A minibinder against the N-terminal strand of a TNase-like domain

The surface covered by the binder lies near the N-terminus of a TNase-like domain-containing protein from Gemmataceae. It consists of a strand of largely hydrophobic residues, the loops at either end of it, and neighbouring stretches that carry charged side chains. The binder is a minibinder of 77 residues. All structures and outcomes described here are computed, and none has been measured in an assay.

Target sequence: MIPLLYVFALCTAIDGDTLRCGDERVRLARIDSVERGQPGFQEAKDAMRLMIEGKEVRCYVRKREKYGRLLGECGTAETPSLSDAMLDRGLAEPYRGKP

Starting binder sequence: NKNGRTKILIEPDGNVTMVISEKAFKELKKFAKKNGIKFKARKDGDAVIVEFDKLSKKEVELLIKKFKELAAKDFSQ

Predicted complex (target, then binder):
Amino acid sequence: MIPLLYVFALCTAIDGDTLRCGDERVRLARIDSVERGQPGFQEAKDAMRLMIEGKEVRCYVRKREKYGRLLGECGTAETPSLSDAMLDRGLAEPYRGKP
Amino acid sequence: NKNGRTKILIEPDGNVTMVISEKAFKELKKFAKKNGIKFKARKDGDAVIVEFDKLSKKEVELLIKKFKELAAKDFSQ
């Protein structure tokens, strides 16, 4: 399976591992961020927002999930891998489920 | 809502789909003609869907650069 490249002009953070980019939702496949209701949730969400707001976001999408969410990996010019940035900051863990 | 559909999809075989505003499409047409890049376009609601067939890697990079300019212009409005 060869991933598709999406380039988005406008994205916001839903949480620390999921973006909303226009009419698309993009899940970062490599990480699991802090769940809603746990300590650090807002910090993770804010970190993601600050990395992507006002910037072009490039996503390599592996597939579209059953309910329409895109599954892939994203970056910006300033932050080439959003997943690596979240892991490096301790704001996410490696995803341990099966994609 | 406005410009929420703005995106570009790039397939491995060089097929490209761009979703942009009508204003951005006017500029895209000039750019494509200047660079010898062929396309088909159709209106879909308040957006224009532009399809490019089997572009070279160089042509794809040019389109991404132009898309970035067009999106920034639409976003700032």

The starting design cannot be placed on the target with confidence, so no contacts can be assigned to its residues. Each variant is made from the best design so far and compared with it.

The first variant combines I10→W, in the binder's first strand, with I64→Q, in its second helix. The binder with these mutations is predicted to underperform the starting design. Its position on the target remains uncertain, and neither the bulky ring nor the polar amide can be singled out as the cause.

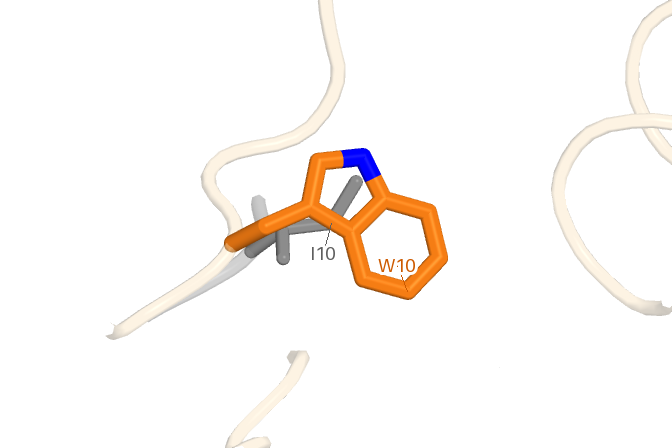
I10→W, with the old binder laid onto the new pose and no target residue near enough to draw; close-ups show old side chains in gray, new ones in orange and target residues in blue. Each close-up shows one of several predicted models, with close polar atoms joined by dashes; the text counts only contacts that most of the models share.

The next variant changes the same strand isoleucine alone, by I10→E. Its modelled binding falls below that of the starting design, again without a reliable placement. Glutamate is charged and suits a strand less well than isoleucine does, but there are no contacts with which to test that explanation.

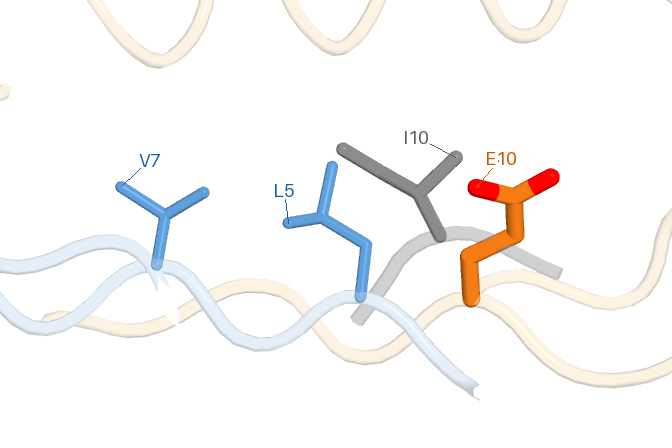
I10→E, shown with target L5 and V7.

G4→L puts a side chain into a loop near the binder's N-terminus, while I8→Y brings an aromatic ring into the first strand. Neither original residue has a known partner. With both in place, the binder is expected to bind less well than the starting design. The complex is still poorly defined, and the two effects cannot be separated.

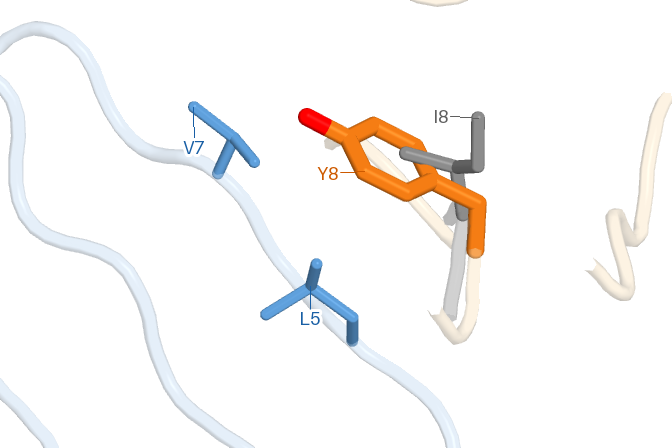
I8→Y, with the old binder laid onto the new pose, shown with target L5 and V7.

L9→H replaces another strand residue of unknown contacts with a smaller, more polar ring. For binding to the target, the mutation is predicted to be detrimental. No dependable arrangement emerges, so the structure offers no explanation.

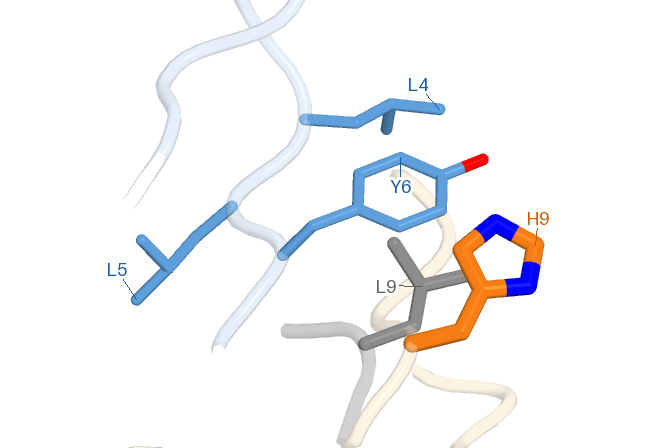
L9→H, shown with target L4, L5 and Y6.

L9→W tries a large, mostly hydrophobic ring at the same position. The computed result is a loss relative to the starting design, with the binder still not securely placed. Since histidine and tryptophan both fall short, the position may prefer an aliphatic side chain to a ring.

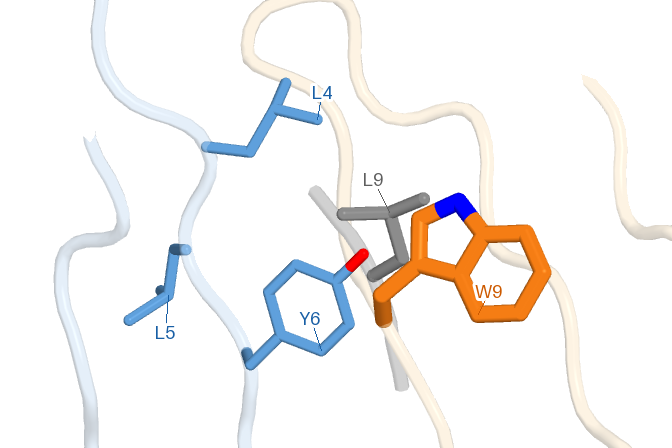
L9→W, shown with target L4, L5 and Y6.

K68→R exchanges one positive side chain for another in the binder's second helix, where the lysine has no assignable partner. In this variant, the predicted bond with the target is stronger than in the starting design, and the mutation is carried forward. The binder now has a defined position, in which R68 lies against target E56 and forms a salt bridge with it, despite the like charge of target R58 nearby. Arginine's broad guanidinium group can donate several hydrogen bonds to a carboxylate, which may help to fix the helix in place.

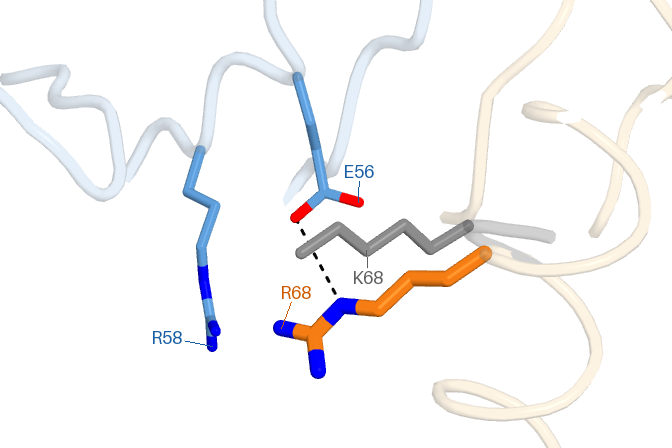
K68→R, shown with target E56 and R58.

K7→Y alters a binder strand residue that rests against target F8 and forms salt bridges with target D23 and E24. The binder with this mutation is predicted to outbind the best design so far by a wide margin, and the tyrosine is kept. It gives up the salt bridges but lies against both Y6 and F8 of the target, while binder R5 gains close contact with target G22 and D23. An aromatic ring among other rings probably buries more nonpolar surface than lysine can, and exposed salt bridges often contribute little because water competes for both partners.

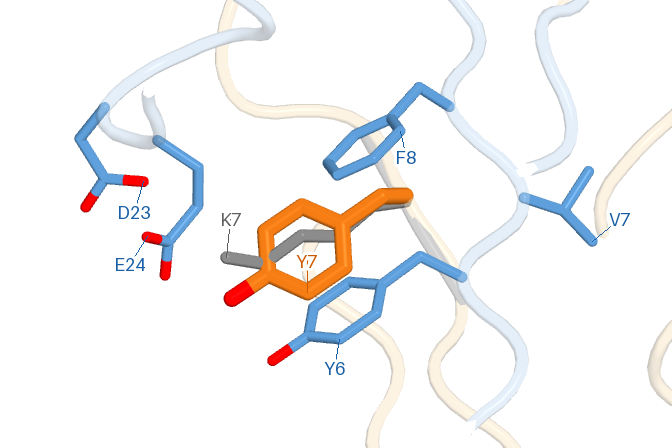
K7→Y, shown with target Y6, V7, F8, D23 and E24.

The next variant pairs G4→L with P12→I, in the loops on either side of the binder's first strand. The glycine only grazes target L10 and G22, and the proline sits against target I2. Modelled binding drops far below that of the best design so far, and the binder can no longer be placed reliably. Glycine permits unusual backbone angles and proline restricts them, so either replacement could disturb the approach of the strand.

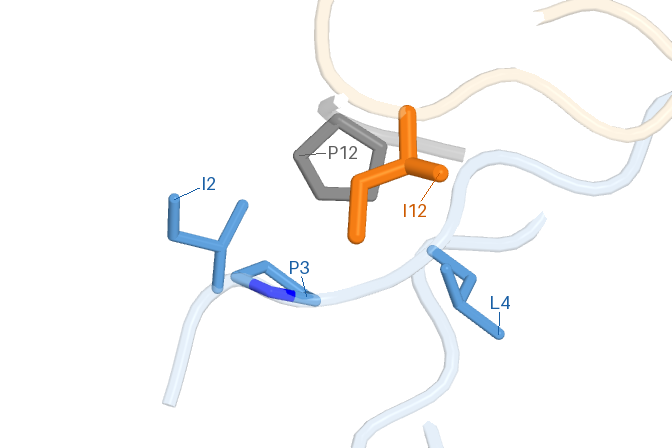
P12→I, shown with target I2, P3 and L4.

R68→K returns lysine to the helix, now with binder Y7 present. The arginine it replaces touches target E56 and forms a salt bridge with it, close to target R58. With lysine in place, the binder is expected to bind far less well than the best design so far. K68 keeps both the contact and the salt bridge with E56, although binder R5 loses its contact with target G22. The local contacts do not explain so large a loss, but the preference for arginine now holds in both directions, suggesting that shape matters as well as charge.

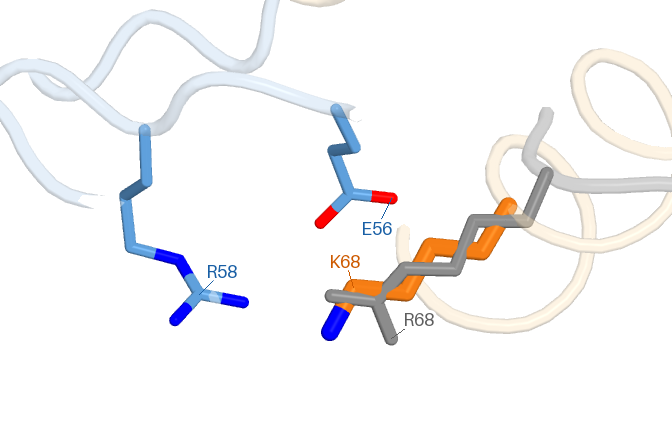
R68→K, shown with target E56 and R58.

I8→M and L9→Q change adjacent residues of the binder's strand. I8 touches target V7 and shares a backbone hydrogen bond with it, while L9 nestles against target L4 and Y6. Together the mutations are predicted to be severely detrimental, and the complex loses its defined arrangement. A polar amide would be a poor partner for the target's leucine and tyrosine, but this variant does not isolate it from the methionine.

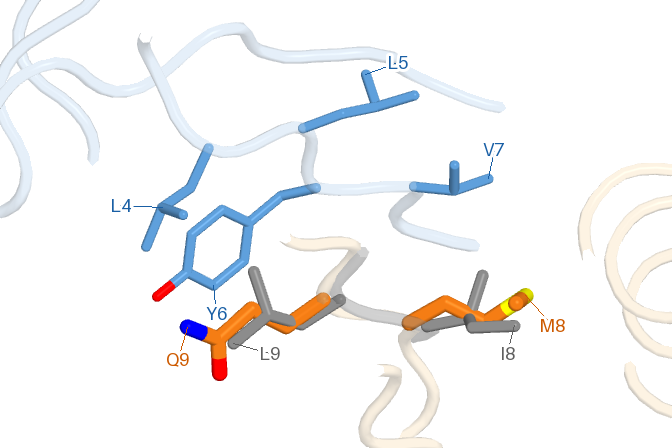
L9→Q and I8→M, shown with target L4, L5, Y6 and V7.

R5→K shortens a binder loop residue that lies against target G22 and D23 and forms a salt bridge with D23. The computed result is a large loss relative to the best design so far. Lysine still touches D23, but the salt bridge and the contact with G22 are gone. The longer reach and flat end of arginine probably allow it to cover this target loop while engaging the carboxylate.

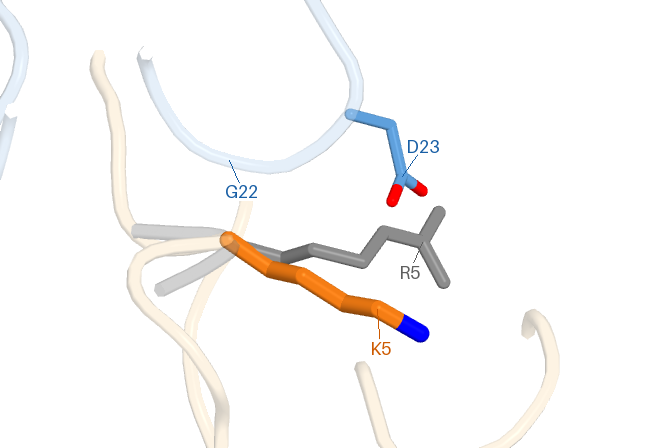
R5→K, shown with target G22 and D23.

I8→M is next combined with I64→L. Binder I8 meets target V7 through both packing and a backbone hydrogen bond, whereas I64, in the second helix, has no consistent contact with the target. In this variant, the predicted bond with the target is stronger than in the best design so far, and both mutations are carried forward. M8 retains the hydrogen bond but not the packing. L64 now lies against V7, and binder F67 loses its hold on that residue. The hydrophobic side chains around V7 seem to find a better joint fit, though neither mutation can take the credit alone. The tolerance of methionine here also makes glutamine the likelier culprit in the earlier I8→M, L9→Q pair.

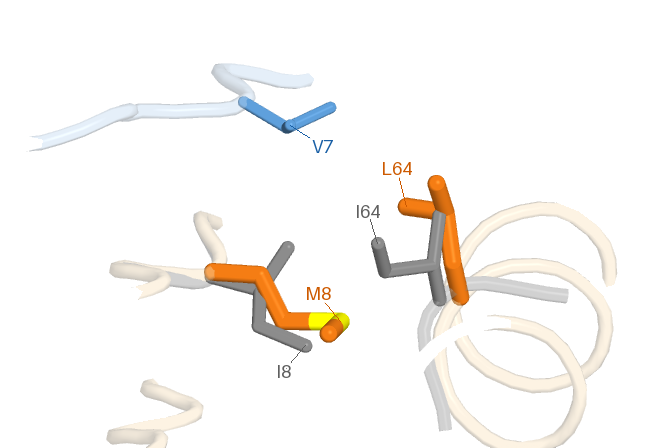
I8→M and I64→L, shown with target V7.

R5→I and F67→A remove a charge from the binder's loop and a ring from its helix. R5 contacts target G22 and D23, with a salt bridge to the latter, while F67 only brushes target V7 and A9. The binder with these mutations is predicted to underperform the best design so far by a wide margin, and its placement becomes uncertain. Losing the arginine is a plausible cause, given the result with lysine, but the phenylalanine may also support the binder's own core.

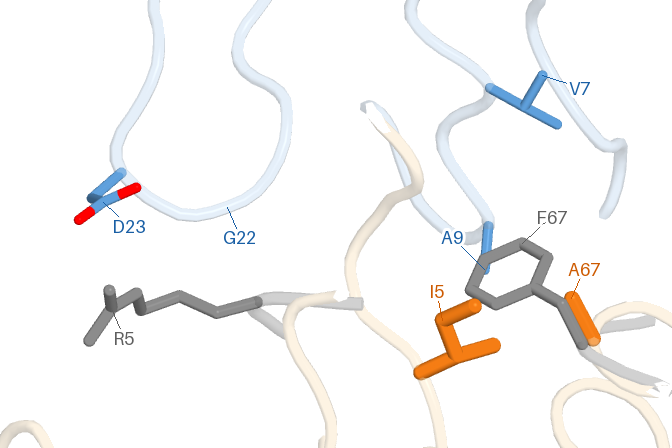
R5→I and F67→A, with the variant laid onto the earlier design's pose, shown with target V7, A9, G22 and D23.

A71→G removes a methyl group from the binder's second helix, at a point of only light contact with target A9. Modelled binding falls far short of the best design so far. The glycine has no persistent target contact, while binder G4 gains a backbone hydrogen bond with target G22. So small a lost contact hardly explains the result, and glycine's tendency to destabilize helices may contribute.

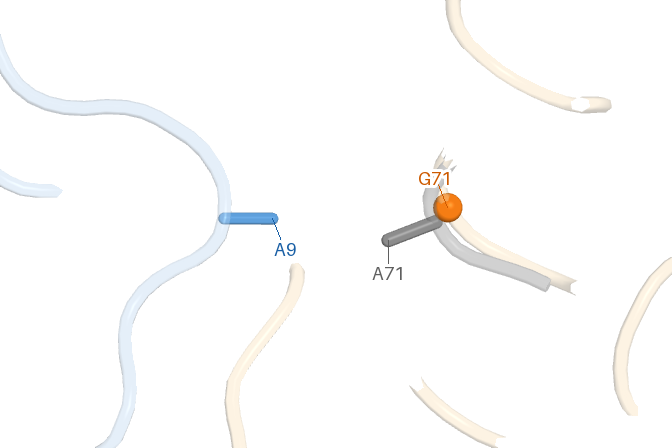
A71→G, shown with target A9.

T6→L and P12→D alter the loops flanking the binder's strand. T6 lies against target A9 and shares a backbone hydrogen bond with it, and P12 touches target I2. With both mutations in place, the binder is expected to bind far less well than the best design so far. The new residues keep all of these contacts, and binder G4 again gains a backbone hydrogen bond with target G22, so the contacts do not account for the loss. A carboxylate beside the target's isoleucine may be unfavourable, as may altered loop geometry, but the mutations are not tested separately.

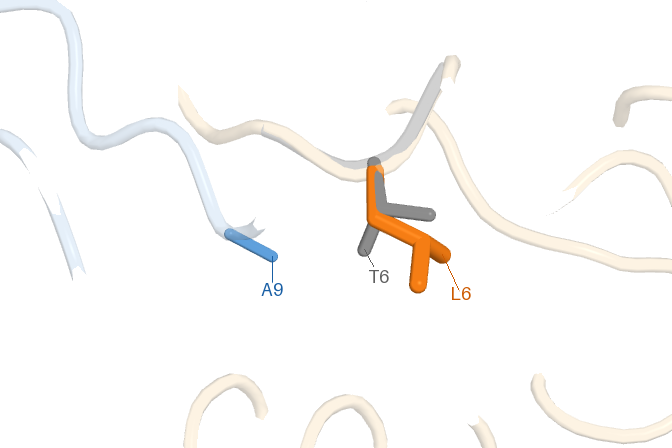
T6→L, shown with target A9.

R68→N puts a short, neutral amide in place of the binder arginine that rests on target E56 and pairs with its charge. For binding to the target, the mutation is predicted to be strongly detrimental. Asparagine scarcely reaches E56 and forms no salt bridge. Relief from the like charge of target R58 evidently does not compensate, and the lysine and asparagine results together suggest a need for arginine's combination of length, charge and shape.

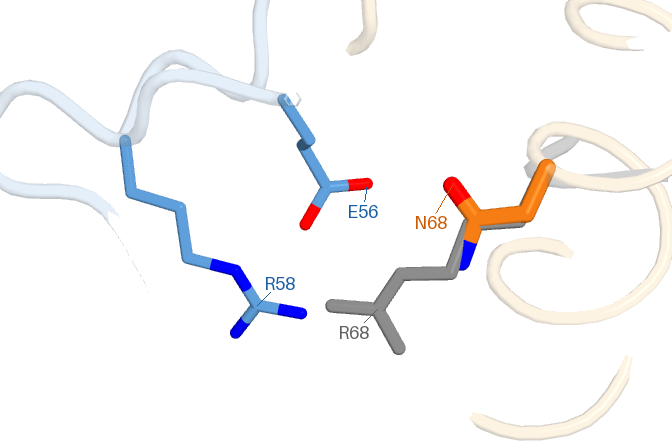
R68→N, shown with target E56 and R58.

The best design overall carries K7→Y, I8→M, I64→L and K68→R. It is predicted to bind far better than the starting design, and its interface is modelled with confidence.

Final binder sequence: NKNGRTYMLIEPDGNVTMVISEKAFKELKKFAKKNGIKFKARKDGDAVIVEFDKLSKKEVELLLKKFRELAAKDFSQ

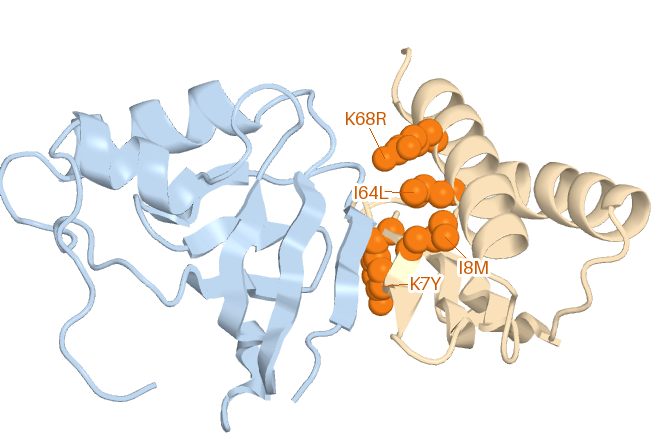
The whole final complex, with the target in pale blue, the binder in pale orange and the side chains that differ from the start as orange spheres.

The predictions favor a binder that pairs a strand with the target's N-terminal strand, through backbone hydrogen bonds from binder T6, M8 and I10 to target A9, V7 and L5, respectively. Around this pairing they favor mostly nonpolar side chains: an aromatic ring at binder position 7 against target Y6 and F8, leucine at 9 against target L4 and Y6, and isoleucine at 10 against target L5. Methionine at 8 and leucine at 64 are favored as a pair around target V7. Binder E11, P12 and F75 extend the cover over target L4, I2, and A9 with L10, respectively, although their individual contributions are untested.

At the charged margins, the predictions favor arginine at binder position 5, facing target G22 and D23, and at 68, facing target E56. They disfavor lysine at either position, asparagine at 68, a negative charge at 10, the rings tried at 9 and glycine at 71. Changes to the loops flanking the binder's strand also fare poorly, though they are seen only in combination, so the modelled results support keeping G4, T6 and P12.